# Designing a minibinder against a CinA family protein

The target is a CinA family protein from Alphaproteobacteria.

Target sequence: MAEALDPAIPRQIDDLAQEVLREACERELMISAAESCTGGLLASLLTDIPGQSHAFERGFVTYTNEAKNEMLGVSMEILDNDGAVSERAAVAMAEGALAHSRADLAVSITGFAEGGPGQPAGLVHFACASKDGATHHVEKRFGDIGRAQLRVCALETALMLLRDQLAQSRKAAA

Starting binder sequence: SIFYFFGIPIDLSSLSEEDKKIYREIMLKFLKYNLKNGGDDNPDFRRLMEEIEENEELYKLLFSQ

Here is the predicted structure of the unmutated complex.
């Protein structure tokens, strides 16, 4: 246990999380998250902000394929054919988090924190689903940068997706 | 100075020394990985290489310590 799971998160990430929650609160929108490789760190970050964490509706930590299927409704066809770290899985996870919660927005994170044969370390898929729009997907190839470092990058990317989705939704409503 | 890493703006002038260490470690590992594994088709790798070439402060952060 030489390395802490969350030894230091850059202040920029805390600021971004606060921005996302503030915007959601102001618009009376709820957020959910489906996490795999980040292990619940996004939910922890979003529930630790005084006065605004009520905009975070619930989180799903689905490490196994069975959990993704049972908790989020990700089809076994996707999991067997595309795998858990794929665009289709990330999209299904985000849409599942939206459908199995009271949230108006949901973000998903699924990736390889540590690589293996045919599993590139640092490959992470993200998706952001909303009730009023199409699901948006992003793929990032962070490389073999280490588990703690990958989690920092993944948290930042997921929060940017949420922020961008909120900004895009606000523009359409104006 | 501001540069982009994975599409995220990072303002070097606003970072604490501790945060600079975090981003430096991430960027160096990312660069090492892509240089070793032929990352030329990764747009985020190409963008970071471009940022380093154009930003002396970023270059110094990565390579002068």
């Amino acid at each position: 246990m030489a390395e802490a799971l969350d030894p230091a998160i850059p202040r920029q990430i805390d600021d971004l999380a606060q921005e996302v929650l503030r915007e959601a609160c102001e618009r009376e929108l709820m957020i959910s998250a489906a996490e795999s490789c980040t292990g619940g760190l996004l939910a922890s970050l979003l529930t630790d902000i005084p006065g605004q964490s009520h905009a975070f509706e619930r989180g799903f930590v689905t490490y196994t394929n069975e959990a993704k299927n049972e908790m989020l409704g990700v089809s076994m066809e996707i999991l067997d054919n595309d795998g858990a770290v794929s665009e289709r899985a990330a999209v299904a996870m985000a849409e599942g988090a939206l459908a199995h919660s009271r949230a108006d927005l949901a973000v998903s994170i699924t990736g390889f924190a540590e690589g293996g044969p045919g599993q590139p370390a640092g490959l992470v898929h993200f998706a952001c689903a909303s009730k009023d729009g199409a699901t948006h997907h992003v793929e990032k190839r962070f490389g073999d940068i280490g588990r703690a470092q990958l989690r920092v990058c993944a948290l930042e990317t997921a929060l940017m997706l949420l922020r961008d989705q909120l900004a895009q939704s606000r523009k359409a409503a104006a | 100075s501001i540069f982009y890493f994975f599409g995220i703006p990072i303002d070097l002038s606003s970072l604490s020394e501790e945060d600079k260490k975090i981003y430096r470690e991430i960027m160096l590992k990312f660069l090492k990985y892509n240089l070793k594994n032929g990352g030329d088709d990764n747009p985020d790798f190409r963008r970071l290489m471009e940022e380093i070439e154009e930003n002396e402060e970023l270059y110094k952060l990565l390579f002068s310590q």

All structures and effects on binding described here are computed predictions, not laboratory measurements.

## The binder's second strand and Asp41 loop

What happens when Ile8Ser and Pro9Met are made together in the binder's second strand?

The predicted effect is positive, and this design replaces the start as the reference, the best design so far, on which new mutations are made. Ser8 keeps isoleucine's contacts with target Glu156 and Met160 and adds hydrogen bonds to target Gln12 and Glu156, while binder Tyr23 loses its own bond to Glu156. Met9, like proline, bonds to Gln12 through its backbone. A small hydroxyl group plausibly suits these polar neighbours, but neither mutation can be credited alone.

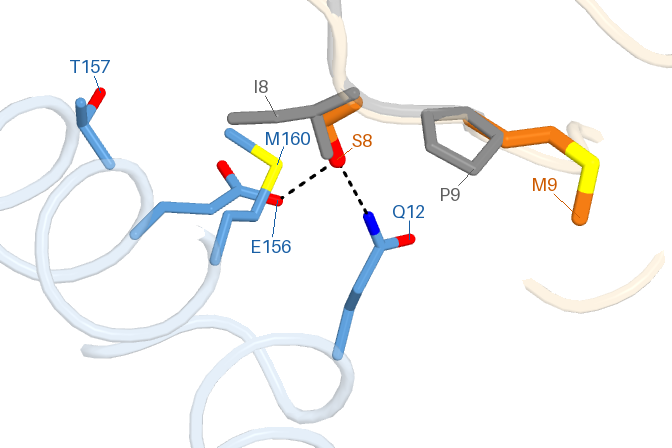
Ile8Ser and Pro9Met, with old side chains in gray, new ones in orange, and target Gln12, Glu156, Thr157 and Met160 in blue. Each close-up shows one of several predicted models, with close polar atoms joined by dashes; the text counts only contacts that most of the models share.

How does Asp41Asn, in a binder loop, compare with the reference?

It ranks worse, so Asp41 stays. Aspartate forms a salt bridge and a backbone hydrogen bond with target Arg141, whereas asparagine holds no lasting contact. Because the side chains are similar in shape, the negative charge is probably what keeps this part of the loop against the arginine.

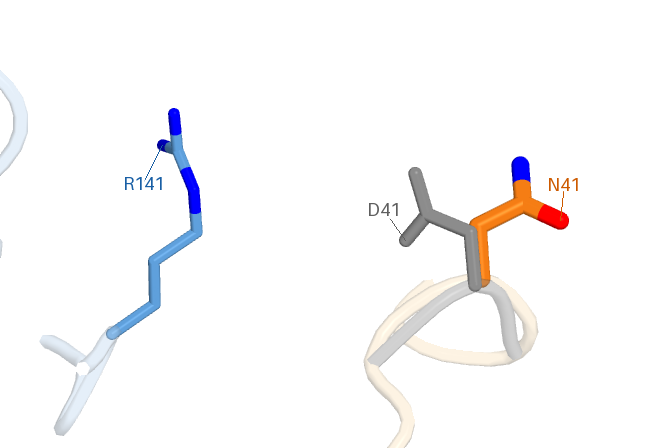
Asp41Asn beside target Arg141.

## The binder's first helix and strand position 10

What does Lys29Leu do in the binder's first helix?

It is predicted to weaken binding greatly and is dropped. Lys29 rests against target Ile145, but with leucine the binder cannot be placed reliably. Lysine's long, flexible chain may supply a nonpolar contact while leaving its charged tip in water, a combination leucine cannot offer.

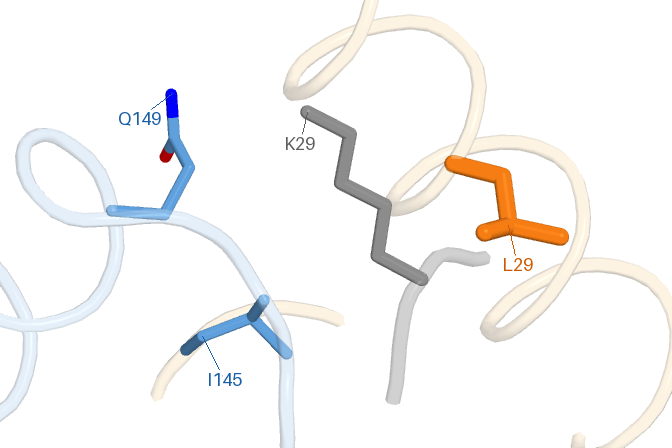
Lys29Leu with target Ile145 and Gln149.

How does the binder respond to Ile10Thr in its second strand?

The design ranks far worse, and Ile10 is kept. Isoleucine only grazes target Gln12, and the threonine design has no dependable docked position, so contacts do not explain the loss. Ile10 might instead support the binder's own fold.

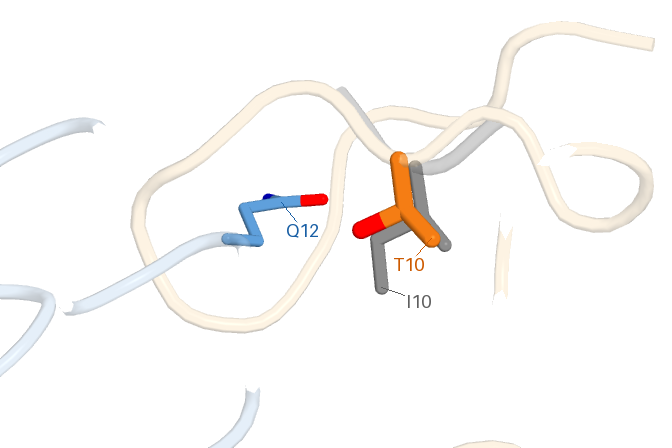
Ile10Thr overlaid on the reference pose, with target Gln12.

What follows from Phe30Trp in the binder's first helix?

The predicted effect is strongly negative, leaving the reference unchanged. Phe30 lies against target Phe142, pairing aromatic rings. The arrangement with tryptophan is uncertain, but its larger ring system may not fit the space that phenylalanine occupies.

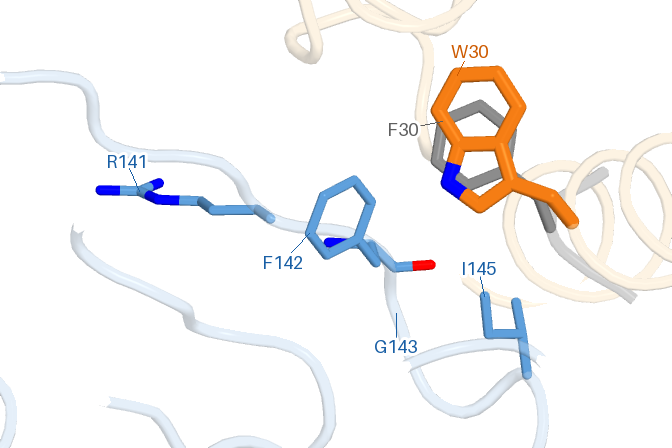
Phe30Trp with target Arg141, Phe142, Gly143 and Ile145.

One turn along that helix, what is the effect of Tyr33Lys?

This design ranks far worse and is set aside. Tyr33 covers Gly143 and Asp144 in a target loop, while the lysine design yields no trustworthy complex. Although lysine could in principle pair with aspartate, a flat ring probably makes a better partner for the exposed backbone around a glycine.

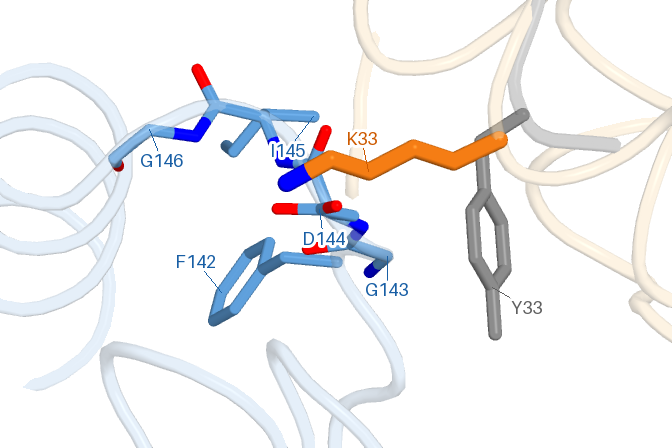
Tyr33Lys overlaid on the reference pose, with the target stretch from Phe142 to Gly146.

Where does Ile26Met, midway along the binder's first helix, rank?

It ranks far worse than the reference, so Ile26 remains. Isoleucine touches Gln149, Val152 and Cys153 on a target helix. Methionine retains Gln149 and Val152 but loses Cys153. Both side chains are hydrophobic, which suggests that isoleucine's compact, branched shape matters here.

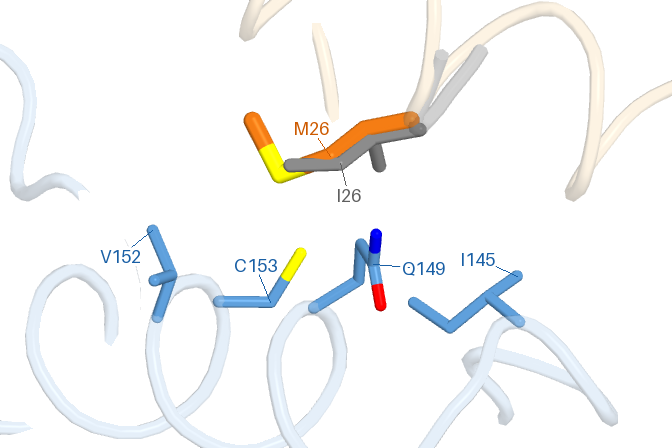
Ile26Met with target Ile145, Gln149, Val152 and Cys153.

What about combining Ile26Phe and Lys29Ala in the same helix?

The pair is predicted to weaken binding sharply, and neither is kept. In the reference, Ile26 meets target Gln149, Val152 and Cys153, and Lys29 meets target Ile145. The new contacts are too uncertain to read. Phenylalanine may crowd the target helix and alanine may fall short of Ile145, but their effects cannot be separated.

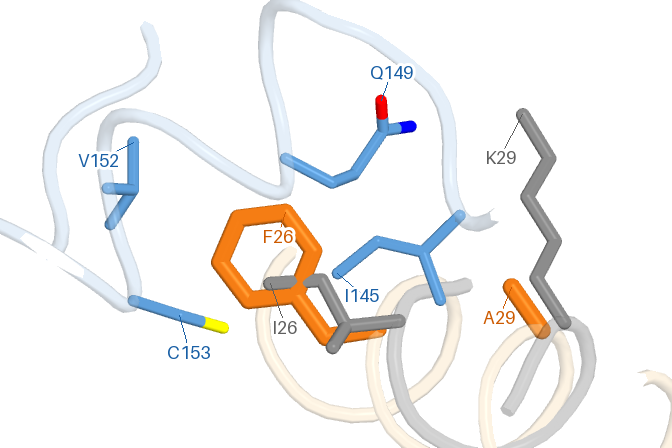
Ile26Phe and Lys29Ala with target Ile145, Gln149, Val152 and Cys153.

## The interface's surroundings and strand position 8

What does Leu61Phe do in the binder's third helix?

It is predicted to strengthen binding, and Phe61 joins Ser8 and Met9 in the reference. Neither leucine nor phenylalanine makes a persistent target contact here, so the interface offers no explanation. Better packing within the binder is one possibility.

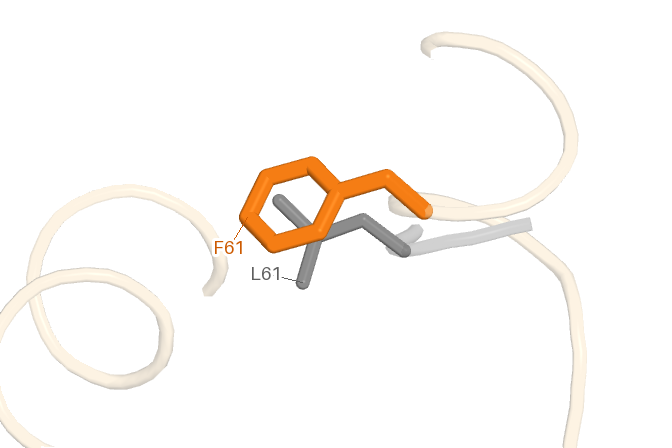
Leu61Phe, with no target residue near enough to show.

How does Glu50Lys fare in the binder's second helix?

The predicted effect is large and negative, so Glu50 is retained. Glutamate has no stable contact with the target, yet the lysine design cannot be docked with confidence. Contacts leave this unexplained, though reversing the charge could disturb interactions within the binder.

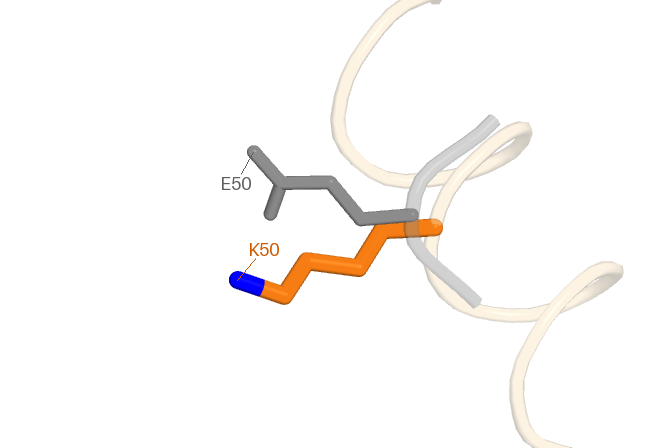
Glu50Lys, with no target residue within drawing range.

Back in the binder's second strand, what comes of Ser8Phe?

The design ranks far worse, and Ser8 stays. Phenylalanine still touches target Glu156 and Met160 but cannot make serine's hydrogen bonds to Gln12 and Glu156. The original isoleucine also lacks those bonds, so both comparisons fit a preference for a small polar side chain.

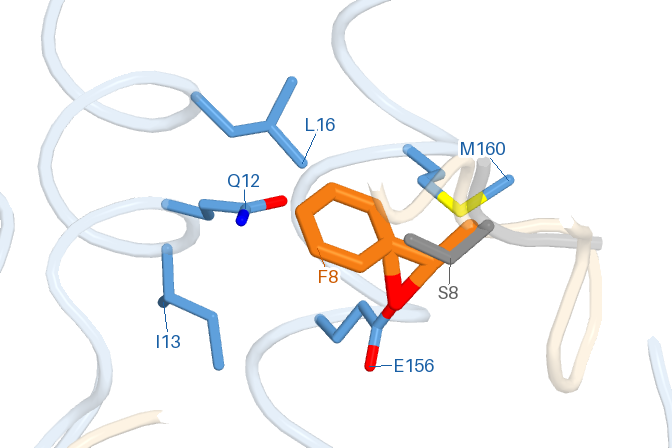
Ser8Phe with target Gln12, Ile13, Leu16, Glu156 and Met160.

What is the result of Lys21Glu in the binder's first helix?

This design ranks better and becomes the reference, carrying Glu21 alongside Ser8, Met9 and Phe61. Position 21 has no steady partner on the target before or after, so direct contacts do not account for the gain. The charge reversal may affect helix stability or longer-range electrostatics.

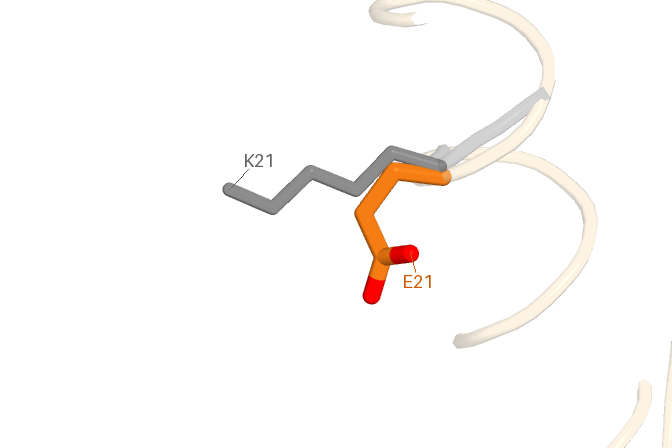
Lys21Glu, with no target residue close enough to appear.

## The first helix's contact face and strand position 9

How do Ile22Phe and Lys29Met act together in the binder's first helix?

Their predicted effect is strongly negative, and both are discarded. Ile22 contacts target Ala8 and Pro10, whereas Phe22 keeps Pro10 and trades Ala8 for Val152. Met29 preserves lysine's contact with target Ile145. Elsewhere, binder Ile26 loses target Val152, and binder Glu25 loses its hydrogen bond to target Gln149. The ring may be displacing its neighbours, although removing the lysine charge could also contribute.

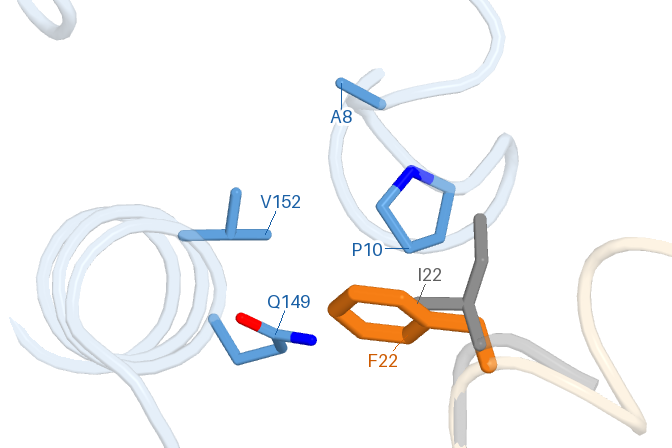
Ile22Phe with target Ala8, Pro10, Gln149 and Val152.

What happens with Ile22Glu and Tyr33His, three turns apart on that helix?

The design ranks far worse and is not carried forward. In the reference, Ile22 sits against target Ala8 and Pro10, and Tyr33 against target Gly143 and Asp144. With the mutations, the binder's placement is unresolved. A charge probably suits the nonpolar alanine and proline poorly, and histidine offers a smaller ring, so either or both may be responsible.

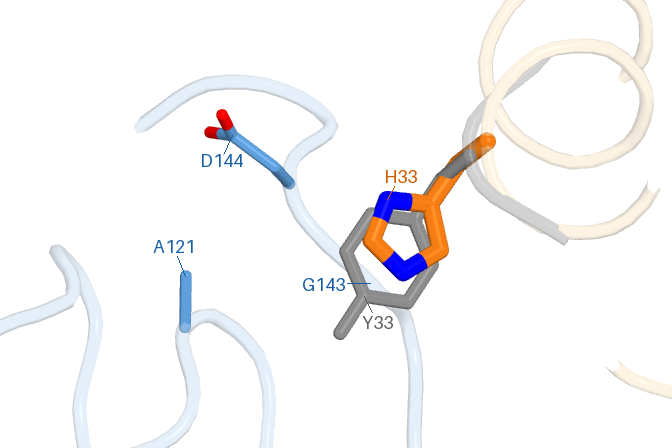
Tyr33His with target Ala121, Gly143 and Asp144.

What does Met9His change in the binder's second strand?

It is predicted to weaken binding, so the reference keeps Met9. Both residues make the same backbone hydrogen bond to target Gln12, leaving the difference unexplained by contacts. The side chain may influence how the strand sits within the binder.

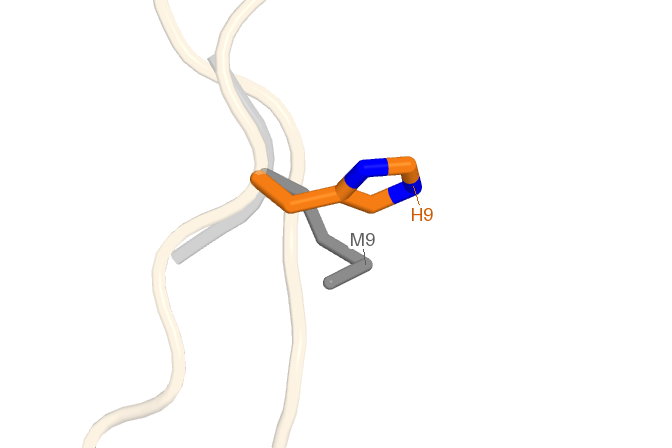
Met9His, with no target residue near enough to be drawn.

How does a design with Phe30Val and Tyr33Thr in the first helix compare?

It ranks far worse, and the reference stands. Val30 touches target Ile145 instead of Phe142, while Thr33 keeps target Asp144 but loses Gly143. The binder also shifts. Its Ser8 loses the hydrogen bonds to target Gln12 and Glu156, and its Ile26 leaves target Cys153.

New contacts appear: binder Asp19 and Lys29 lean on target Arg11 and Gln149 respectively, and binder Tyr23 regains its hydrogen bond to Glu156. These apparently do not compensate, suggesting that one or both aromatic rings help position the whole binder.

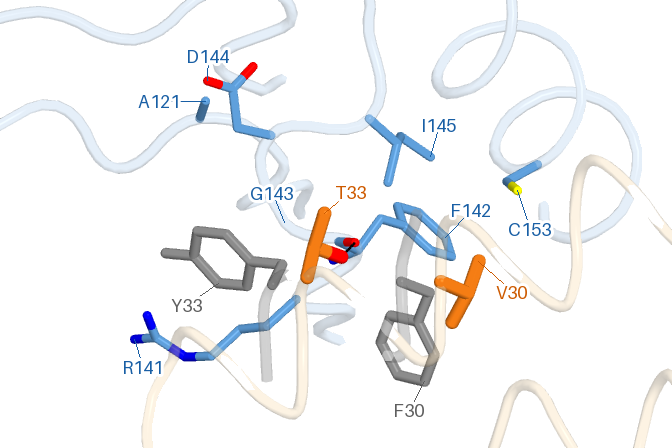
Phe30Val and Tyr33Thr with target residues including Phe142, Gly143, Asp144 and Ile145.

## The binder's loops and second strand

What is the effect of Asn42Asp in the loop before the binder's second helix?

It is predicted to weaken binding greatly, so Asn42 stays. Asparagine lies against target Arg141 and hydrogen bonds to its backbone, while the aspartate design has no reliable binding position. Aspartate might seem a natural partner for arginine, but it lacks the amide hydrogen that asparagine probably donates to the backbone.

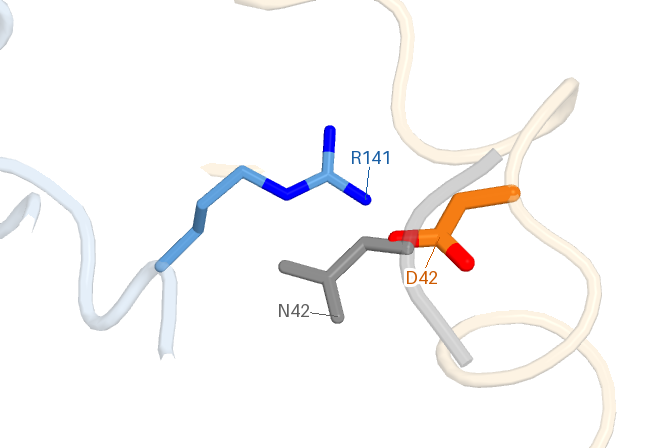
Asn42Asp overlaid on the reference pose, with target Arg141.

What do the binder loop mutations Phe6Gly and Asn42Ser do together?

The predicted effect is strongly negative, and neither is adopted. In the reference, Phe6 spreads across target Lys140, Arg141 and Phe142, and Asn42 bonds to the Arg141 backbone. The mutated complex is too uncertain to interpret. Glycine removes the ring and may loosen its loop, while serine may be too short for the bond, but the share of each is unknown.

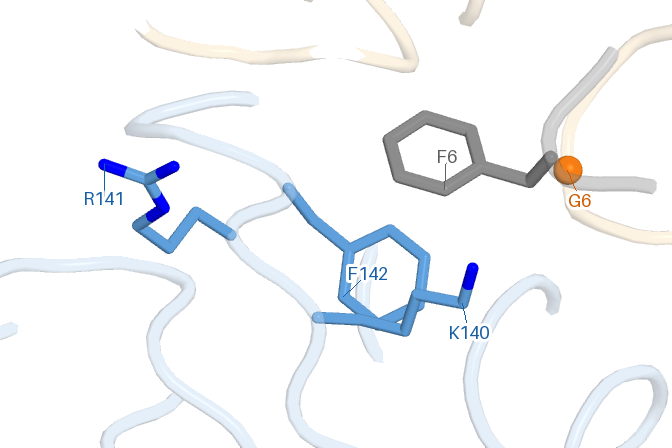
Phe6Gly overlaid on the reference pose, with target Lys140, Arg141 and Phe142.

How does Ile10Leu fare in the binder's second strand?

It ranks far worse, so Ile10 remains. Isoleucine's faint contact with target Gln12 does not explain why the leucine design cannot be placed with confidence. Threonine keeps the branch next to the backbone but is polar, while leucine stays hydrophobic but moves the branch. The strand may need both of isoleucine's properties.

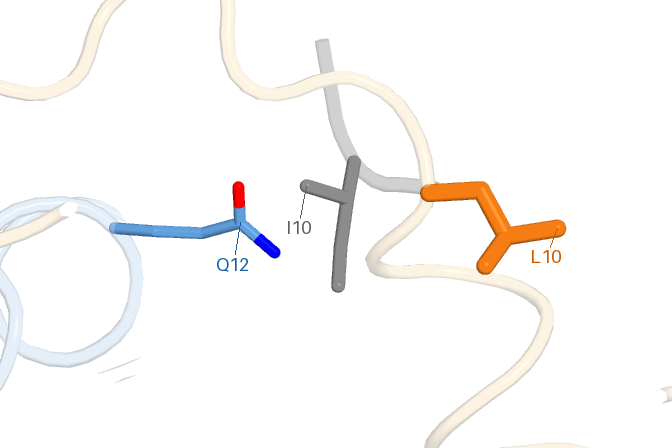
Ile10Leu overlaid on the reference pose, with target Gln12.

## The whole interface

The best design carries Ile8Ser, Pro9Met, Lys21Glu and Leu61Phe. It ranks far better than the start, and its interface is predicted with confidence.

Final binder sequence: SIFYFFGSMIDLSSLSEEDKEIYREIMLKFLKYNLKNGGDDNPDFRRLMEEIEENEELYKFLFSQ

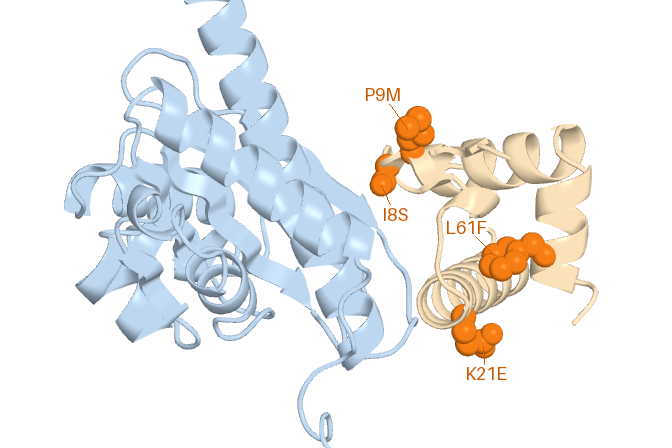
The final complex, with the target in pale blue, the binder in pale orange and side chains that differ from the start as orange spheres.

Against the target stretch from Lys140 to Ile145, the predictions favor a binder with aromatic rings at Phe6, Phe30 and Tyr33 and a long lysine at position 29. They also favor acidic Asp41 and the amide of Asn42 facing target Arg141. Binder Asp44 forms a salt bridge with target Lys140, though no mutation tests it.

Elsewhere, the favored binder has compact, branched hydrophobic residues: Ile22 against target Ala8 and Pro10, and Ile26 against target Gln149, Val152 and Cys153. Its Asp19, Tyr23 and Glu25 add contacts whose importance is untested. In its strand, small polar Ser8 bonds to target Gln12 and Glu156, followed by Met9 and Ile10. Support for Phe6 and Ile22 comes only from paired mutations, and the gains from Glu21 and Phe61 appear to be indirect.

The predictions argue against a bulky ring at binder position 8, a larger ring at 30, methionine at 26, and shrinking 30 and 33 together. They also disfavor removing the charge at 29 or 41, adding one at 33 or 42, reversing it at 50, and replacing Ile10 even with a close relative.